Our target is the MD-2-related lipid-recognition domain-containing protein from Opisthorchiidae.

Target sequence: MQTIILLIGVCCCSQVRGQPKWKDCSDRTGVVTTFTIKECPREPCVLAAGHKITGRIEFVSTRSHKDVVIWMSIPIVFGLRKWIKLPYPYSDGCRYATPHCPIQRGLKYTVEVQAIVPKVKYNGSAQLSLYDSKNYKIVCVDLRLIIQ

Starting minibinder sequence: QEYLFDEEFIKEIEEYVKSRGNYRAVTPRIDEDKDGKEEIVIIKIYDKNNNLVYTIIFDLKEGSLYIEPYKQ

This is the structural model for those sequences.
Amino acid sequence: MQTIILLIGVCCCSQVRGQPKWKDCSDRTGVVTTFTIKECPREPCVLAAGHKITGRIEFVSTRSHKDVVIWMSIPIVFGLRKWIKLPYPYSDGCRYATPHCPIQRGLKYTVEVQAIVPKVKYNGSAQLSLYDSKNYKIVCVDLRLIIQ
Amino acid sequence: QEYLFDEEFIKEIEEYVKSRGNYRAVTPRIDEDKDGKEEIVIIKIYDKNNNLVYTIIFDLKEGSLYIEPYKQ
């Protein structure tokens, strides 16, 4: 009977698979700490056109903002992006922010919102962006997604 | 919800290209099923030396978009 047990601990890295890959595109206006889409738990992020999805973004802003407007965008040609404001009421990020608006610089906020996936076929990068009503950027995430 | 890839958006792209000053767009349209309505719109974007630099393909029936650089 052999009783030698390897003490190589199983590193329980529970983070191996969880959420789609994303990049912070905020460019000094803030820092995204967490981003998830409930309907997209893994790569590749495949979304059904016209389907309701739930997105969650945790962030810290470097500036204060009175409000939050939620945008999606895709690249078209040479820096031109198609900008799509979420339909009301989902465009009003303050309805879904914890803590409540206004956004205070240096504090952590969570915005969790439902959105309707546009009725298009698409395979490429997209950005989810938070702006204030004066069109100042708060934060931005970039991800690969497939709409079908 | 409003479709992303409609005639208004095609016009926006054409006007954006024109506003750049160094590019031009040529937009052939294809009526694949011959019903008198164009289902495929192709925007070819040329630089000032007539090199094709982008091709944008819209399928207006399915609402799809493809963008690729042209290979020389």
């Amino acid at each position: 009977m052999q009783t030698i047990i390897l003490l190589i601990g199983v590193c329980c890295c529970s983070q191996v698979r969880g959420q789609p890959k994303w990049k912070d595109c905020s460019d000094r206006t803030g820092v995204v700490t967490t981003f998830t889409i409930k309907e997209c738990p893994r790569e590749p992020c495949v979304l059904a056109a016209g389907h309701k999805i739930t997105g969650r973004i945790e962030f810290v802003s470097t500036r204060s903002h009175k409000d939050v407007v939620i945008w999606m965008s895709i690249p078209i040609v040479f820096g031109l992006r198609k900008w799509i404001k979420l339909p009301y009421p989902y465009s009003d990020g303050c309805r879904y922010a914890t803590p409540h608006c206004p956004i205070q610089r240096g504090l952590k906020y969570t915005v969790e919102v439902q959105a309707i996936v546009p009725k298009v076929k698409y395979n490429g990068s997209a950005q989810l962006s938070l702006y204030d009503s004066k069109n100042y950027k708060i934060v931005c995430v970039d991800l690969r997604l497939i709409i079908q | 919800q409003e479709y992303l890839f409609d005639e208004e958006f095609i016009k926006e792209i054409e006007e954006y290209v024109k506003s750049r000053g160094n590019y031009r767009a040529v937009t052939p349209r294809i009526d694949e099923d011959k019903d008198g309505k164009e289902e495929i719109v192709i925007i070819k974007i040329y630089d000032k030396n007539n090199n094709l630099v982008y091709t944008i393909i819209f399928d207006l029936k399915e609402g799809s978009l493809y963008i690729e650089p042209y290979k020389q």

Every structure and binding effect we discuss is a computed prediction, and none has been measured.

## Gly63Gln

Let's begin in the binder's fourth strand with Gly63Gln, which is predicted to bind more tightly. The starting design cannot be placed reliably on the target, whereas this mutant can, with Gln63 brushing the target's Lys119, Val120 and Lys121. Such light contacts explain little, but glycine is a poor strand former, so replacing it may steady the backbone. This mutant becomes the parent, the design we build on and compare against.

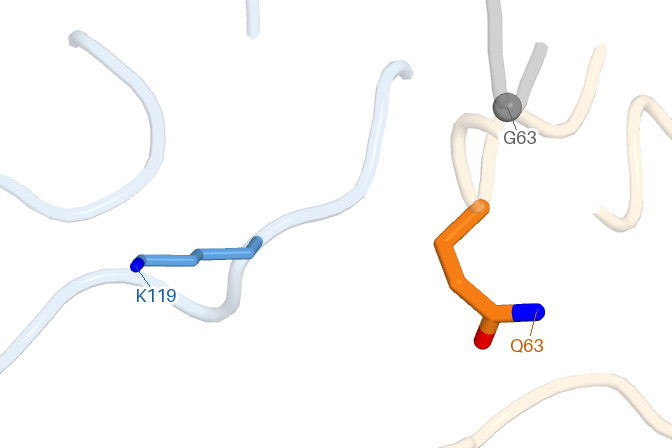
Gly63Gln, with the old residue in gray, the new side chain in orange and the target's Lys119 in blue. Here and below, any dashes link polar atoms that lie close in one sampled model; some don't hold up in repeat predictions, and the text doesn't count them.

## Leu4Gln and Tyr54Trp

Now take Leu4Gln together with Tyr54Trp. Predicted binding is far weaker. In the parent, the loop residue Leu4 makes a backbone hydrogen bond to the target's Lys82 and rests against its Ile84, while Tyr54, on the third strand, meets the target's Val77 and Phe78. The mutant has no dependable placement. A polar amide may suit the first site poorly, or a larger ring may crowd the second; we cannot separate the two.

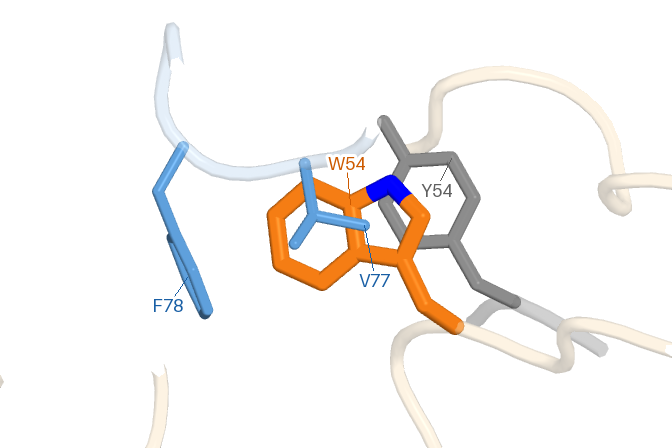
Tyr54Trp beside the target's Val77 and Phe78.

## Ile67Val

Ile67Val, on the fourth strand, is predicted to be harmless but brings no gain. Isoleucine sits against the target's Ile76, while valine, one carbon smaller, only grazes that residue and Val77. The position seems to tolerate a looser hydrophobic fit. We keep the parent.

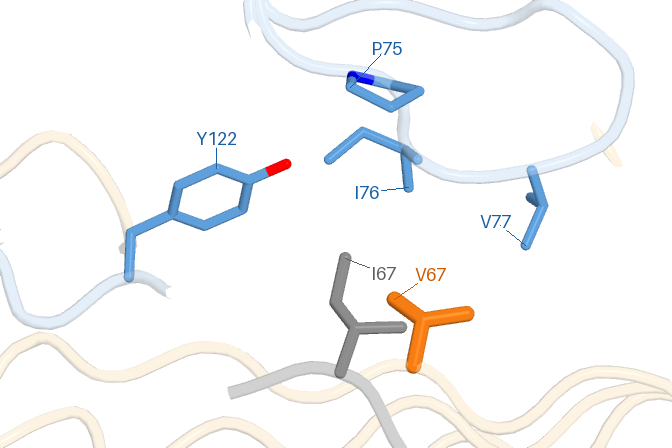
Ile67Val with the target's Pro75, Ile76, Val77 and Tyr122.

## Phe9His and Tyr16Trp

In the binder's helix, the combination of Phe9His and Tyr16Trp is computed to be strongly unfavorable. The parent's Phe9 lies against the target's Ile76 and Lys82. Its Tyr16 touches the target's Phe78 and Leu80 and hydrogen-bonds to the Phe78 backbone. With both changed, the binding mode becomes uncertain. Histidine may be too polar beside Ile76, or tryptophan too bulky beside Phe78.

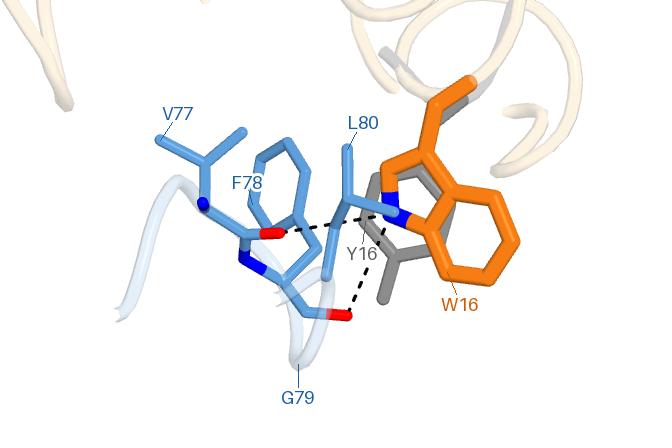
Tyr16Trp near the target's Val77, Phe78, Gly79 and Leu80.

## Arg20His

What about Arg20His, farther along the helix? Predicted binding is about the same. The long arginine leans on the target's Phe78, and the shorter histidine only just reaches it. Loosening this contact apparently costs little here, and Arg20 stays.

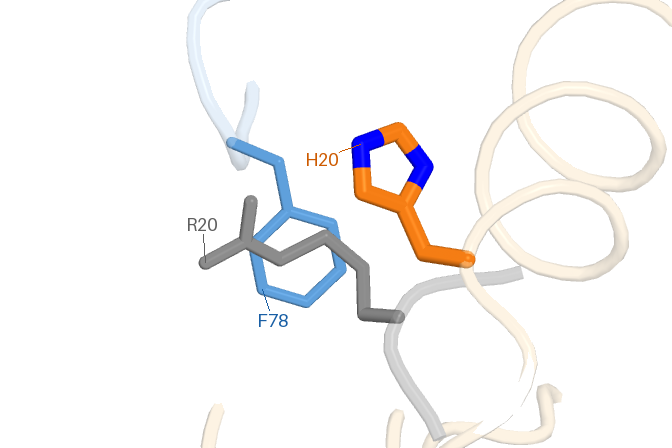
Arg20His next to the target's Phe78.

## Leu4Met and Tyr54Glu

Here we pair Leu4Met with Tyr54Glu, and the mutant is far inferior by the score. Its position on the target is unresolved, so we can no longer count on the parent's contacts with target residues Lys82, Ile84, Val77 and Phe78. A short, charged glutamate may fit badly against a hydrophobic surface, although the flexible methionine could also be responsible.

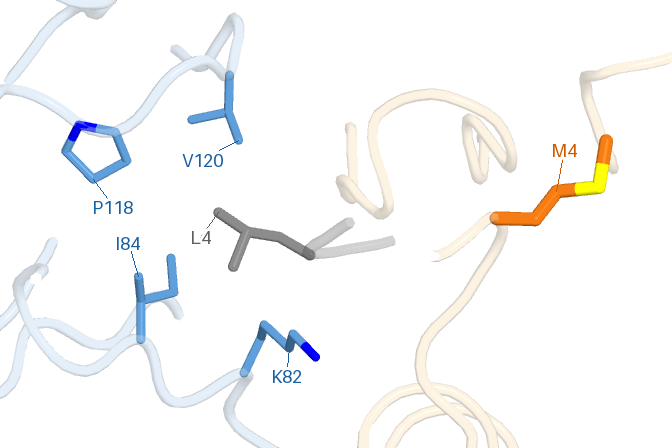
Leu4Met, laid onto the parent's pose, with the target's Lys82, Ile84, Pro118 and Val120.

## Leu4Ile and Tyr54Arg

At the same positions, the mutant with Leu4Ile and Tyr54Arg is predicted to bind more tightly. Ile4 keeps the backbone hydrogen bond to the target's Lys82 and the contact with Ile84, and it also reaches the target's Pro118 and Val120. Arg54 stays against the target's Val77 but gives up Phe78. Isoleucine plausibly fills its hydrophobic patch better, while arginine's long stem can offer a nonpolar surface. The credit belongs to the pair, and we carry both forward.

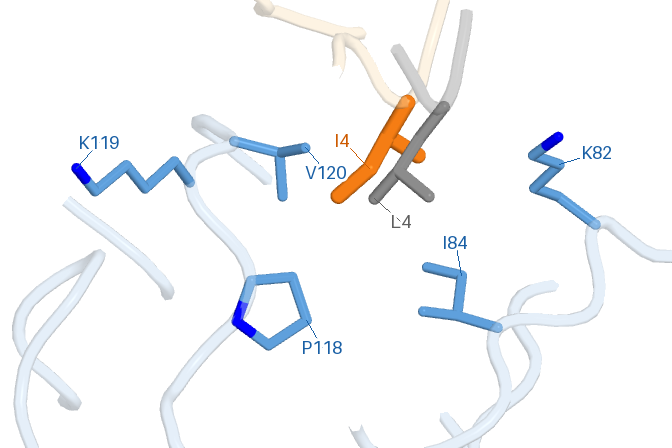
Leu4Ile among the target's Lys82, Ile84, Pro118, Lys119 and Val120.

## Arg20Tyr

On this new parent, Arg20Tyr is predicted to be very harmful. Arg20 now hydrogen-bonds to the backbone of the target's Phe78 as well as lying against that residue, and tyrosine does both too. So the contacts do not explain the loss. We retain arginine.

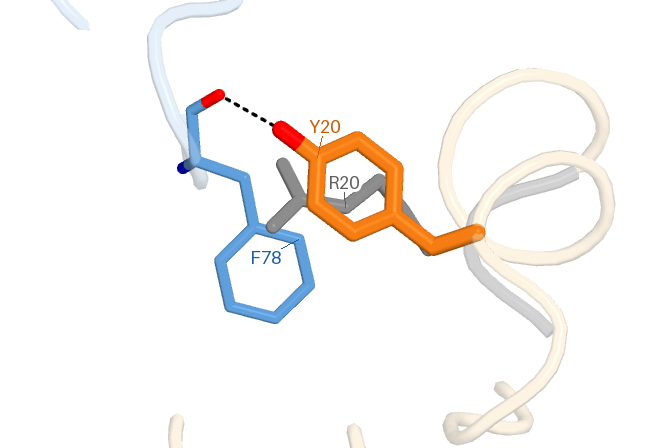
Arg20Tyr beside the target's Phe78.

## Ser64Gly

Back on the fourth strand, Ser64Gly is computed to be roughly neutral. Serine rests against the target's Lys121, and glycine keeps only a faint contact, which suggests that the serine side chain contributes little. The parent stands.

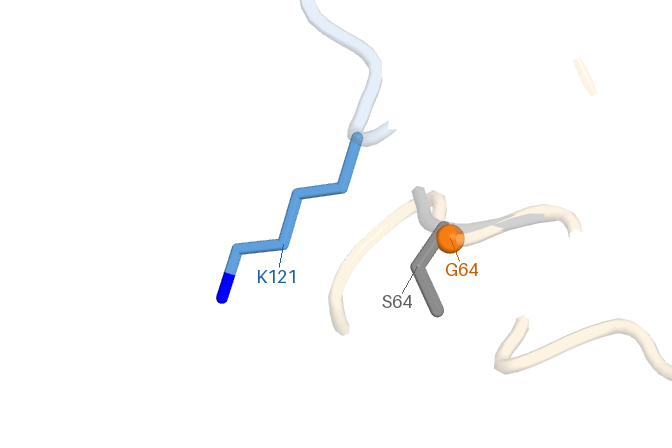
Ser64Gly with the target's Lys121.

## Tyr16His

With Tyr16His, predicted binding is stronger. Histidine preserves the hydrogen bond to the target's Phe78 backbone and the contacts with Phe78 and Leu80. Notice what happens next door: the binder's Val17 now meets Phe78 too. The smaller ring may let the helix settle closer while still doing tyrosine's job. This mutant is our new parent.

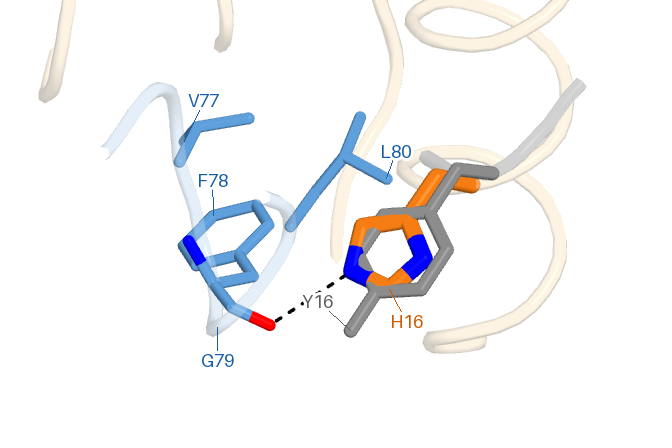
Tyr16His alongside the target's Val77, Phe78, Gly79 and Leu80.

## Ile45Glu and Ile67Leu

Together, Ile45Glu and Ile67Leu are computed to be highly unfavorable. In the parent, Ile45 on the second strand covers the target's Val77 and Phe78, and Ile67 meets the target's Ile76. The mutant finds no convincing bound arrangement. Burying a charge against those hydrophobic residues is a likely cause, but we cannot rule out leucine's different branching.

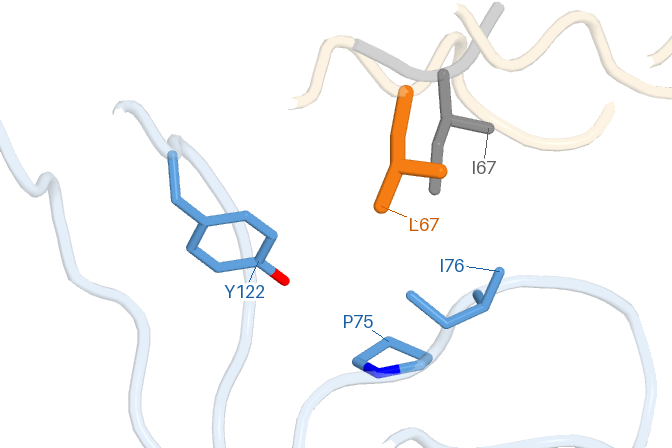
Ile67Leu near the target's Pro75, Ile76 and Tyr122.

## Glu62Asp

Glu62Asp, in a binder loop, leaves predicted binding essentially unchanged. Glutamate forms a salt bridge with the target's Lys121, whereas the shorter aspartate merely skims that lysine. The bridge seems to be worth little, as is common for charge pairs exposed to water. Glu62 remains.

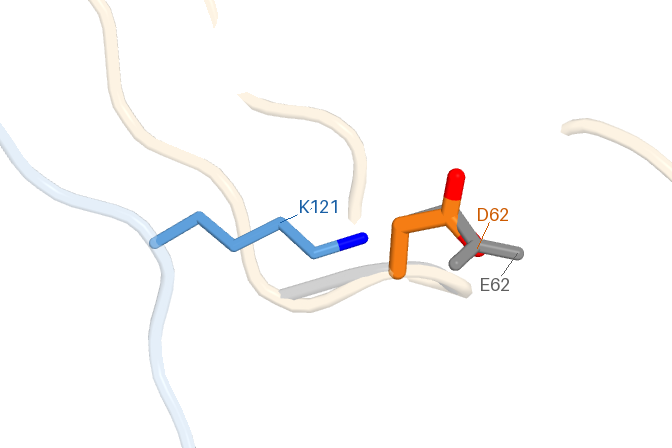
Glu62Asp next to the target's Lys121.

## Ile4Leu and Ile13Phe

Next, Ile4Leu restores the original loop residue while Ile13Phe enlarges one in the helix. This mutant is predicted to bind much more weakly. The parent's Ile4 contacts the target's Lys82, Ile84, Pro118 and Val120, and its Ile13 fits against the target's Ile76 and Leu80. The mutant cannot be positioned with confidence. Because an earlier parent is well placed with Leu4, crowding by phenylalanine is our main suspect, though it is not tested alone.

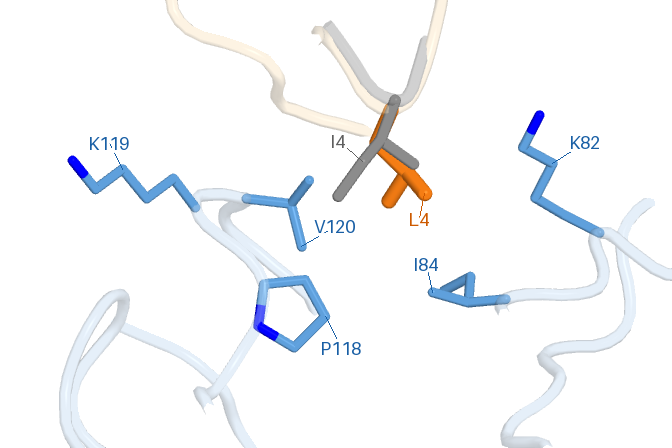
Ile4Leu with the target's Lys82, Ile84, Pro118, Lys119 and Val120.

## His16Gln

His16Gln is inferior to the parent by the score. Glutamine still touches the target's Leu80, but it loses both the contact with Phe78 and the hydrogen bond to that residue's backbone. Being able to hydrogen-bond appears insufficient here; a compact ring may hold the polar group in place. We stay with histidine.

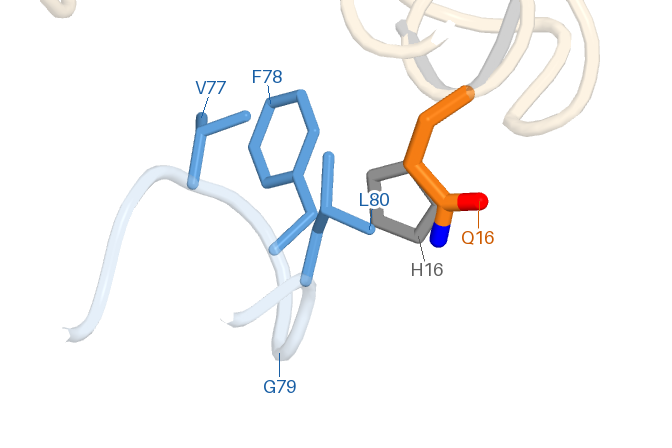
His16Gln beside the target's Val77, Phe78, Gly79 and Leu80.

## Tyr66Asp

Swapping a ring for a charge, Tyr66Asp is predicted to be harmless. Neither residue makes a lasting contact with the target. Side chains alternate sides along a strand, so this one probably points away from the interface. With nothing gained, we keep the parent.

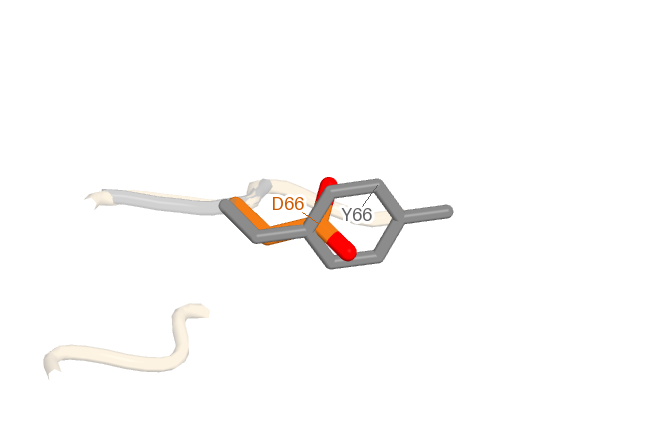
Tyr66Asp, with no target residue close enough to be drawn.

## Glu62Asp and Lys71Pro

Combine Glu62Asp with Lys71Pro, and the mutant is about level with the parent by the score. This time Asp62 does form the salt bridge with the target's Lys121. Near the binder's end, Lys71 glances off the target's Arg144, while proline lies against its Pro75 instead. The new contact brings no clear predicted benefit, and neither mutation is kept.

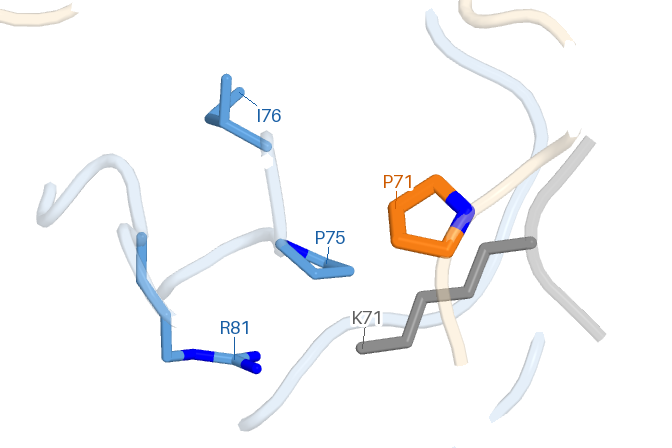
Lys71Pro near the target's Pro75, Ile76 and Arg81.

## What the predictions favor

Our best design carries Leu4Ile, Tyr16His, Tyr54Arg and Gly63Gln. It is predicted to bind far more tightly than the starting design, with a confidently modelled interface.

Final sequence: QEYIFDEEFIKEIEEHVKSRGNYRAVTPRIDEDKDGKEEIVIIKIYDKNNNLVRTIIFDLKEQSLYIEPYKQ

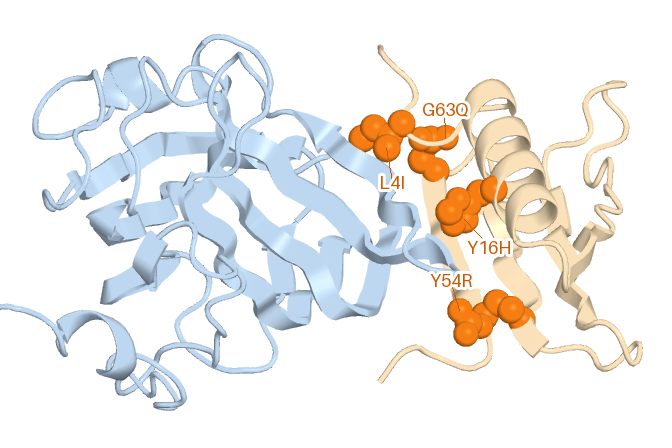
The whole final complex, with the target in pale blue, the binder in pale orange and the side chains that differ from the start as orange spheres.

So what does this target want? Above all, the predictions favor hydrophobic cover for its Ile76, Val77, Phe78 and Leu80. The binder supplies this through Phe9, Ile13 and Val17 on the helix and Tyr23, Ile45, Ile56 and Ile67 on the strands. At binder position 16, they favor a compact ring that hydrogen-bonds to the target's Phe78 backbone, with histidine ahead of both tyrosine and glutamine.

They also favor isoleucine at binder position 4, reaching the target's Ile84, Pro118 and Val120, in combination with arginine at 54. Glutamine is preferred to glycine at 63, and in the final model the binder's Gln63 and Leu65 pair backbone to backbone with the target's Lys121. Binder positions 62, 64, 66 and 71 tolerate the mutations tried.

The predictions argue against tyrosine at binder position 20 and glutamine at 16. More tentatively, since the evidence comes from paired mutations, they argue against acidic residues at 45 and 54, polar ones at 4 and 9, and bulkier aromatic side chains at 13, 16 and 54.